The target is a transport-associated OB type 1 domain-containing protein from Alphaproteobacteria.

Target sequence: MEISAKNQIRGIVTSVIHGQSYAQIAVEQTDADEQPTGSFIHAAVPVDICKRMNLSKGNHVTCIFPAATVILAKH

Starting antibody Fv, numbered sequentially along each chain: VH: QVQLKESGPGLVAPSQSLSITCTVSGFSLSDYHVNWVRQPPEKGLEWLGMITPRGNTYYNSALKSRLSITKDNSKSQVFLKMNSLQTDDTARYYCAMMKSPDGLAYWGQGTLVTVSA VL: NIMMTQSPSSLAVSAGEKVTMSCKSSQSFTPDNPLDVYIAWYQQKPGQSPKLLIYWGDERYSGVPDRFTGSGSGTDFTLTINSVQTEDLAVYYCHQLYKIYTFGGGTKLEIK

Predicted starting complex, target first:
């Protein structure tokens, strides 16, 4: 599968909390050895899609997002 | 059918080096982490270290200076070396397999290593 | 390293009783970064290799009876056996898999 989005971050699902319409999913970013990094990406996935994908904690996933959605905060 | 089998020297003199081979079948070393765990007689489990699919190694910090884990993917073998053995290194040495973070689902039977003069 | 402390070190119960054993981590984790997905439990019967019972903190491994339940969050993790059977005589270990792995000291279960 080829995907045009440049932001692709691998991680381990650490929590899945089903809301009424959306599941709130926390993903801990992993390194090339699949070791956790302490950095997190949060996703909201429609509950029916979350169930169809059988998403659960412990799963390996790739977080994919368009460049246009990134917000930069300078310090 | 996933299998792991440890092969070691049995008896080793103090100050010598330990070498143990874990021979695996039913899975690829390029896909799974292999861990080494030891258990002294009538004591608990102690994690020694692991080797990742990419070949990187992680070690118990208390033992890191004496440990070396390597592998040969083509032979389906993982190797544990431990230097400067003492009598308190007497233990059953296990290799075990996992995919992070699923836990160690498959274990070898372990090989007993006795360190004695 | 994250240290894992198990309690009690041993206990003896009658068949059919409920058993609860504790595993506590030395590090505190935030609600957004819980350790529990990195917690596994093992059973080791006399003379045998350890067997995986629970992974991801609360998921039973294939073939594990439903009387075994993992739970907990933050720094406190629990293995519960709802109705102990005589074949449950074993030592039980918790194990954390966050970067550098660590076993707890074990809890020995005896059946009266």
């Amino acid at each position: 599968m080829e995907i045009s989005a440049k932001n692709q971050i691998r991680g381990i699902v650490t929590s899945v909390i089903h809301g009424q319409s959306y599941a709130q999913i926390a993903v801990e970013q992993t390194d090339a050895d699949e070791q956790p990094t302490g950095s997190f990406i949060h996703a909201a996935v429609p509950v029916d899609i979350c169930k169809r994908m059988n998403l659960s904690k412990g799963n390996h996933v790739t977080c994919i997002f368009p460049a246009a959605t990134v917000i930069l905060a300078k310090h | 059918q996933v299998q792991l089998k440890e092969s070691g020297p049995g008896l080793v003199a103090p100050s010598q080096s330990l070498s143990i081979t874990c021979t695996v079948s039913g899975f690829s070393l390029s896909d799974y982490h292999v861990n080494w765990v030891r258990q002294p007689p009538e004591k608990g489990l102690e994690w020694l270290g692991m080797i990742t699919p990419r070949g990187n190694t992680y070690y118990n910090s208390a033992l890191k200076s004496r440990l070396s884990i390597t592998k040969d993917n083509s032979k389906s073998q993982v190797f544990l070396k431990m230097n400067s053995l003492q009598t308190d290194d007497t233990a059953r040495y296990y290799c075990a397999m996992m995919k992070s973070p699923d836990g160690l689902a498959y274990w070898g039977q372990g090989t007993l290593v006795t360190v004695s003069a | 390293n994250i240290m894992m402390t198990q309690s009690p070190s041993s206990l003896a119960v009658s068949a059919g009783e409920k058993v609860t054993m504790s595993c506590k981590s030395s590090q505190s984790f935030t609600p957004d970064n819980p350790l529990d997905v990195y917690i596994a439990w093992y059973q080791q019967k006399p003379g045998q290799s350890p067997k995986l019972l629970i992974y991801w903190g609360d998921e039973r491994y294939s073939g594990v009876p439903d009387r075994f339940t993992g739970s907990g969050s933050g720094t406190d993790f629990t293995l519960t056996i709802n109705s102990v059977q005589t074949e449950d005589l074993a030592v039980y270990y918790c194990h954390q898999l966050y970067k550098i792995y660590t076993f707890g000291g074990g809890t020995k279960l005896e059946i009266k």

All structures and binding effects here are computed predictions, not measurements.

The first variant puts arginine in place of light-chain Tyr38, in CDR-L1, which hydrogen-bonds to target Glu28 and rests against target Pro36. Put simply, this replacement is predicted to make the antibody stick much less tightly. No reliable binding pose emerges. Arginine could in principle pair with glutamate, but probably cannot reproduce the ring's fit against proline.

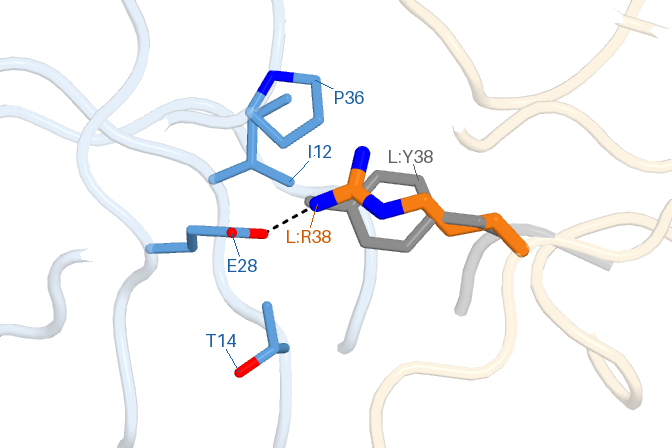
Arginine (orange) in place of light-chain Tyr38 (gray), with target Glu28 and Pro36 among the blue residues. Here and below, any dashes link polar atoms that lie close in one sampled model; the text follows the consensus of the predictions, so the two can differ.

Next comes serine in place of heavy-chain Tyr58, a CDR-H2 residue that hydrogen-bonds to target Asp33 and lies against both it and target Gln35. The predicted effect on binding, judged against the parent sequence, is a large reduction. Serine makes no lasting contact, and heavy-chain Arg54 loses its salt bridge to target Asp33. The shorter side chain likely leaves its hydroxyl out of reach.

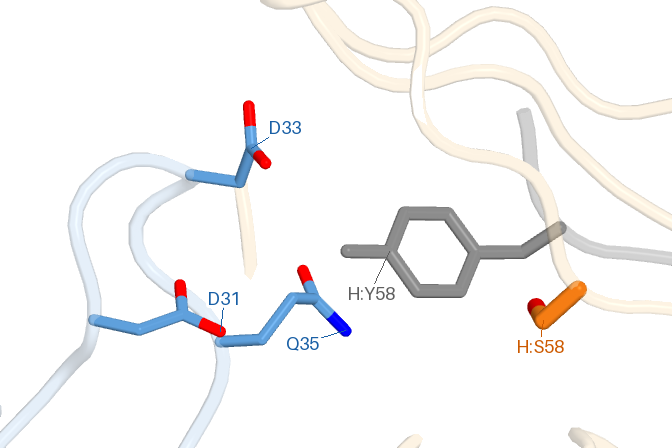
Serine in place of heavy-chain Tyr58, near target Asp33 and Gln35.

Aspartate in place of heavy-chain Pro101 alters a CDR-H3 residue that sits against target Ile12 and Gly58. Judged against the parent sequence, it confers greatly diminished predicted binding. The complex cannot be modelled with confidence. Burying a charge beside isoleucine is probably costly, and the loop may also miss proline's rigidity.

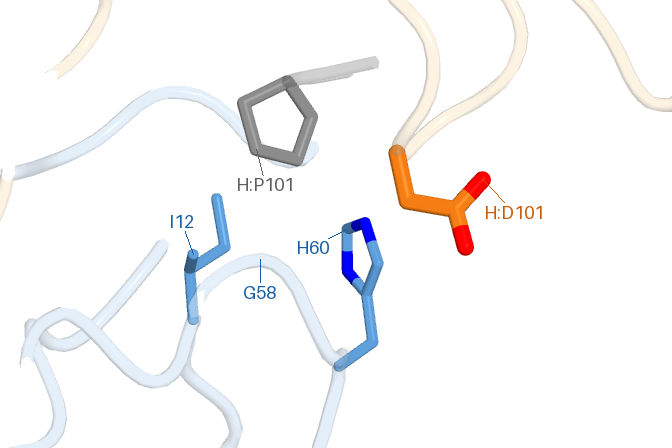
Aspartate in place of heavy-chain Pro101, overlaid on the parent pose near target Ile12, Gly58 and His60.

Light-chain Asp36, in CDR-L1, forms a salt bridge with target Lys57. With glutamate in its place, the antibody is expected to stick about as before. The bridge persists, suggesting that the flexible lysine accommodates either acid. The parent sequence keeps aspartate.

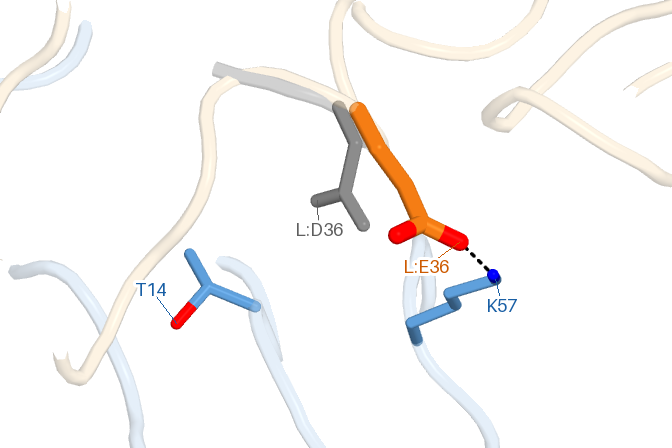
Glutamate in place of light-chain Asp36, near target Thr14 and Lys57.

The following variant has aspartate in place of heavy-chain Asn56, which touches and hydrogen-bonds to target Asp33 from CDR-H2. The computed effect is a large reduction in binding, and the pose becomes uncertain. Although similar in shape, aspartate lacks asparagine's hydrogen-bond donor and probably repels the target's carboxylate.

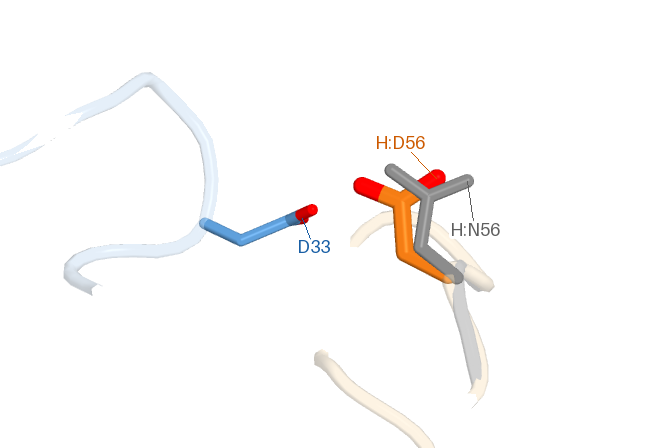
Aspartate in place of heavy-chain Asn56, overlaid on the parent pose beside target Asp33.

Tryptophan in place of light-chain Asn33 enlarges a CDR-L1 residue lying against target Phe40. Relative to the parent sequence, it confers diminished predicted binding. Tryptophan keeps that contact and adds a hydrogen bond to target Glu28, but light-chain Trp56 and Lys99 lose backbone hydrogen bonds to the target. The bulky ring may shift the interface at a cost exceeding its gains.

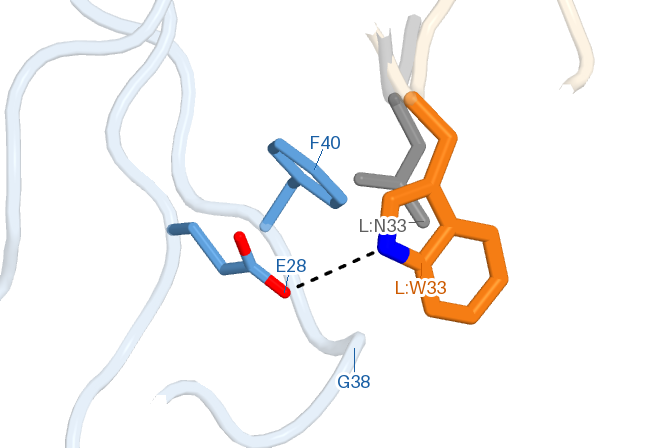
Tryptophan in place of light-chain Asn33, near target Glu28, Gly38 and Phe40.

One variant combines tyrosine in place of heavy-chain Ser100 with asparagine in place of light-chain Pro34. The serine, in CDR-H3, makes a backbone hydrogen bond to target His60, while the proline only grazes target Thr14. Together, the replacements are predicted to make the antibody stick more tightly, and this becomes the parent sequence.

Tyrosine keeps the backbone bond and nestles against target Ile12, Glu34 and Pro36, whereas the asparagine makes no sustained contact. Light-chain Tyr101 gains a hydrogen bond to target Gln35, though heavy-chain Lys99 loses its salt bridge to target Glu34. The ring's added packing is a plausible explanation, but the two replacements cannot be credited separately.

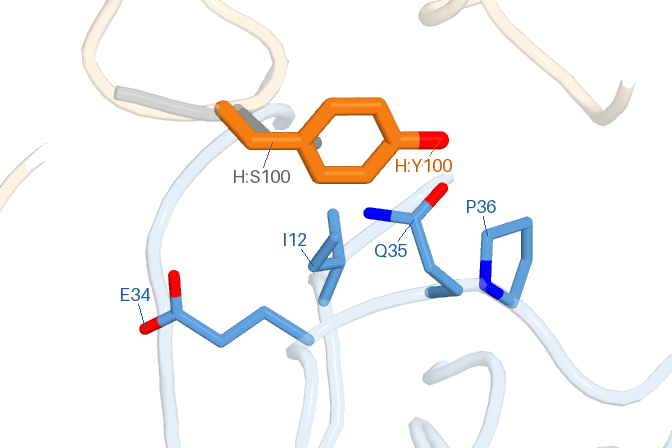
Tyrosine in place of heavy-chain Ser100, near target Ile12, Glu34, Gln35 and Pro36.

Glutamate in place of heavy-chain Arg54 is then paired with threonine in place of light-chain Tyr101. The arginine touches target Ala32 and forms a salt bridge with target Asp33, and the tyrosine hydrogen-bonds to target Gln35 from CDR-L3. The modelled effect on binding is a large reduction. Glutamate hardly reaches the target, and threonine has no stable partner. Charge repulsion and the lost hydrogen bond could both contribute.

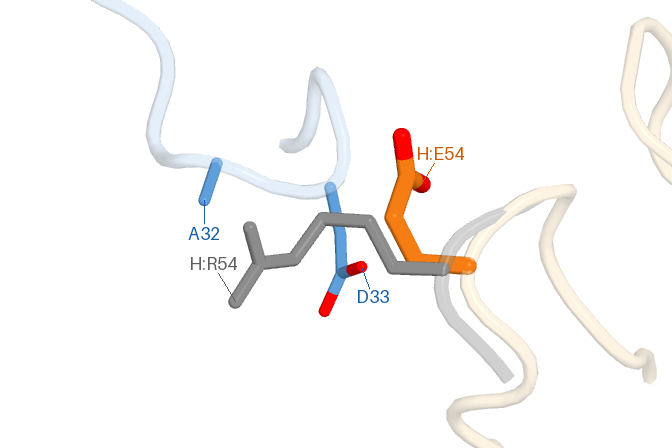
Glutamate in place of heavy-chain Arg54, near target Ala32 and Asp33.

Phenylalanine in place of both light-chain Tyr98 and Tyr101 removes two CDR-L3 hydroxyls. The former hydrogen-bonds to target Glu28 and lies against it and target Pro36, while the latter bonds to target Gln35. Against the parent sequence, the pair confers diminished predicted binding. Only the proline contact survives at these positions, suggesting that at least one hydroxyl matters.

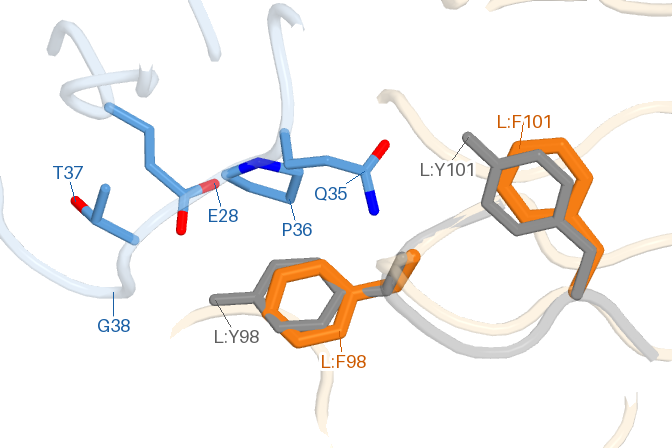
Phenylalanine in place of light-chain Tyr98 and Tyr101, near target Glu28, Gln35 and Pro36.

Asparagine in place of heavy-chain Tyr100 exchanges the ring lying against target Ile12, Glu34 and Pro36 for a small amide. Put simply, the antibody is expected to stick less tightly. Asparagine retains the backbone bond to target His60 and hydrogen-bonds to target Gln35, but the packing disappears. This single replacement suggests that the ring's broad surface is worth more than the new polar contact.

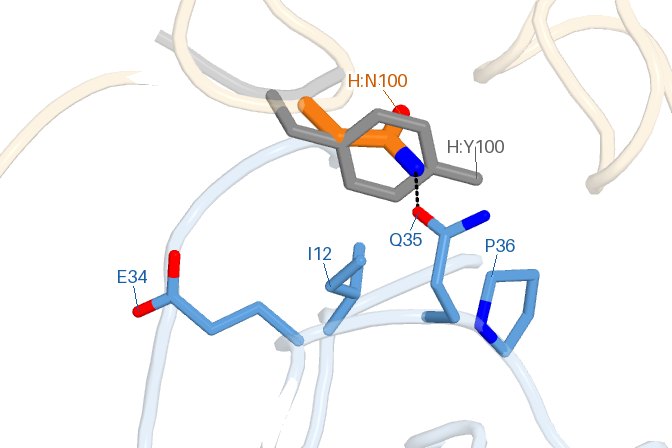
Asparagine in place of heavy-chain Tyr100, near target Ile12, Glu34, Gln35 and Pro36.

Another variant carries asparagine in place of heavy-chain Tyr58, which bonds to target Asp33, and serine in place of heavy-chain Tyr100, which covers target Ile12, Glu34 and Pro36. The predicted effect is a large reduction in binding. Asparagine holds no consistent contact, and serine merely brushes target Glu34 and His60. Their shares are unknown, but the result fits the earlier losses from shortening either side chain.

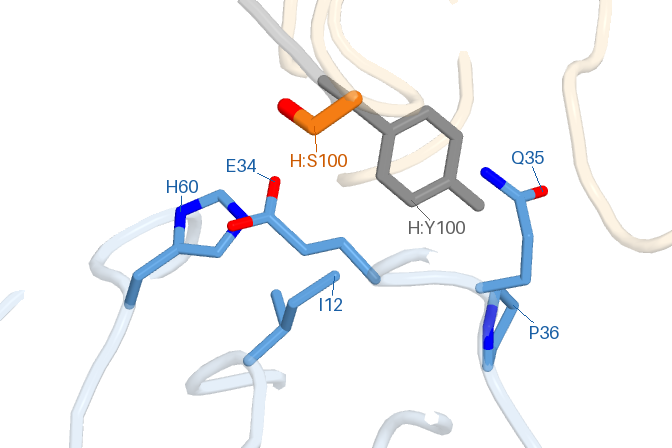
Serine in place of heavy-chain Tyr100, near target Ile12, Glu34, Pro36 and His60.

Methionine in place of light-chain Leu35 changes a CDR-L1 residue that only skims target Thr14. Judged against the parent sequence, it confers improved predicted binding and is carried forward. Methionine has no persistent contact with the target, so the contacts do not explain the gain.

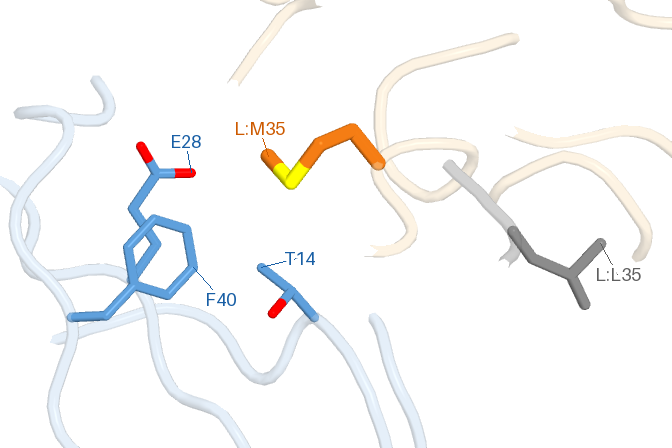
Methionine in place of light-chain Leu35, with the earlier binder overlaid on the new pose near target Thr14, Glu28 and Phe40.

Alanine in place of light-chain Val37 comes with histidine in place of light-chain Tyr101. The valine sits against target Thr14 and Lys57, and the tyrosine bonds to target Gln35. This variant is predicted to stick less tightly. Alanine touches its surroundings only lightly, and histidine does not maintain the hydrogen bond. Either loss could be responsible.

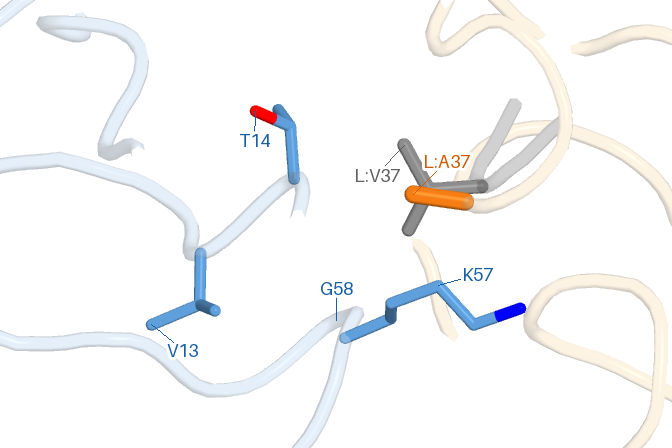
Alanine in place of light-chain Val37, near target Val13, Thr14, Lys57 and Gly58.

Leucine in place of light-chain Val37, on its own, sets a larger side chain against target Thr14 and Lys57. The computed effect on binding is a reduction. Leucine keeps both contacts, but neighboring light-chain Asp36 loses its salt bridge to target Lys57. The extra bulk may disturb that pairing.

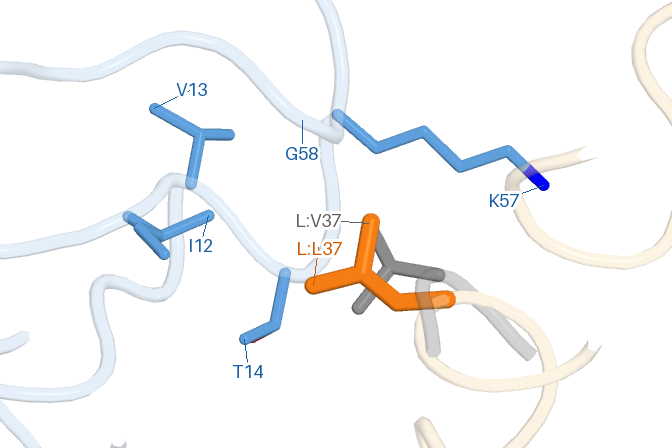
Leucine in place of light-chain Val37, near target Thr14, Lys57 and Gly58.

Lysine goes in place of both heavy-chain Arg54, which touches target Ala32 and pairs with target Asp33, and light-chain Thr30, which rests against target Phe40. Compared with the parent sequence, this confers diminished predicted binding. Heavy-chain Lys54 keeps the alanine contact but loses the salt bridge, while light-chain Lys30 touches target Gly38 and Phe40. Arginine's geometry may matter as well as its charge, although the second replacement clouds that inference.

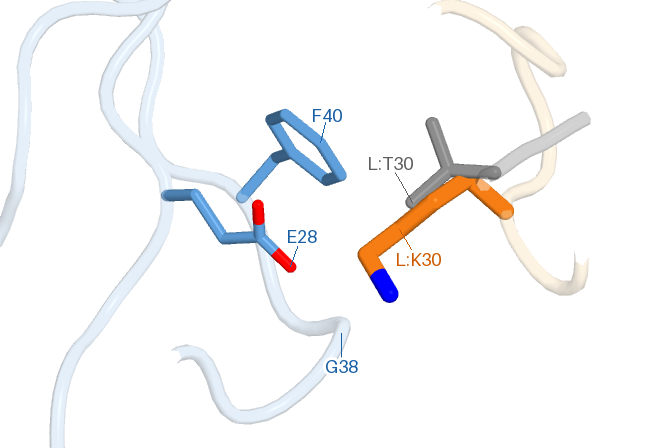
Lysine in place of light-chain Thr30, near target Glu28, Gly38 and Phe40.

Serine in place of heavy-chain Thr52 trims a methyl group from a CDR-H2 residue that touches and hydrogen-bonds to target Asp33. The antibody is expected to stick about as before. Serine preserves both interactions, so the hydroxyl seems to be the useful part. The parent sequence keeps threonine.

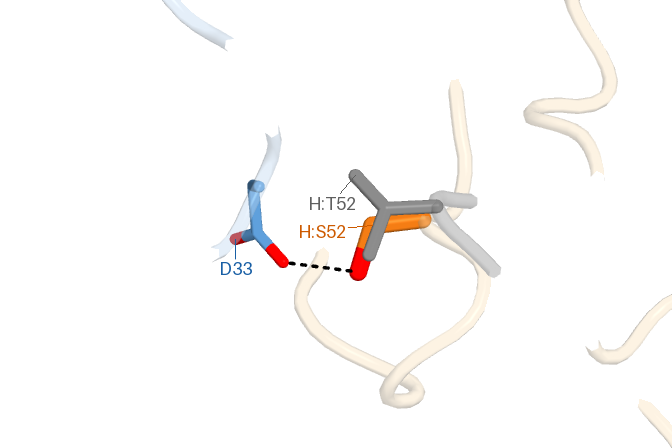
Serine in place of heavy-chain Thr52, beside target Asp33.

The best design overall carries heavy-chain Tyr100 with light-chain Asn34 and Met35. It has a confidently modelled interface and is predicted to bind better than the starting antibody.

Final sequence: VH: QVQLKESGPGLVAPSQSLSITCTVSGFSLSDYHVNWVRQPPEKGLEWLGMITPRGNTYYNSALKSRLSITKDNSKSQVFLKMNSLQTDDTARYYCAMMKYPDGLAYWGQGTLVTVSA VL: NIMMTQSPSSLAVSAGEKVTMSCKSSQSFTPDNNMDVYIAWYQQKPGQSPKLLIYWGDERYSGVPDRFTGSGSGTDFTLTINSVQTEDLAVYYCHQLYKIYTFGGGTKLEIK

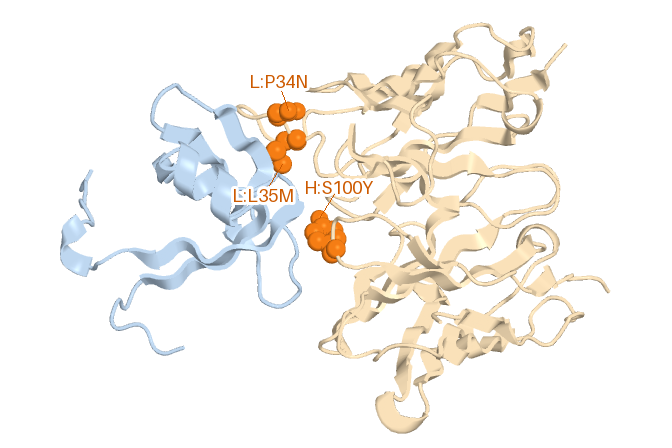
The final complex, with the target pale blue, the antibody pale orange and side chains that differ from the start as orange spheres.

For this target, the predictions favor surrounding its loop residue Asp33 with hydrogen-bond donors: heavy-chain threonine or serine at 52, arginine at 54, asparagine at 56 and the long reach of tyrosine at 58. Along the target's strands and the adjoining loop, they favor rings, with heavy-chain Tyr100 and Pro101 against target Ile12, and light-chain Tyr38 and Tyr98 offering hydroxyls to target Glu28 and flat surfaces to target Pro36. Light-chain Tyr101 appears worth keeping for target Gln35, though it is never replaced alone.

Near target Lys57, the models favor either acid at light-chain 36 and a compact valine at 37. Methionine is preferred at light-chain 35, for reasons that remain unclear. The predictions argue against acids facing target Asp33 or Ile12, against stripping the interface tyrosines of their rings or hydroxyls, and against extra bulk at light-chain 33 or 37, where a local contact can survive while bonds elsewhere are lost.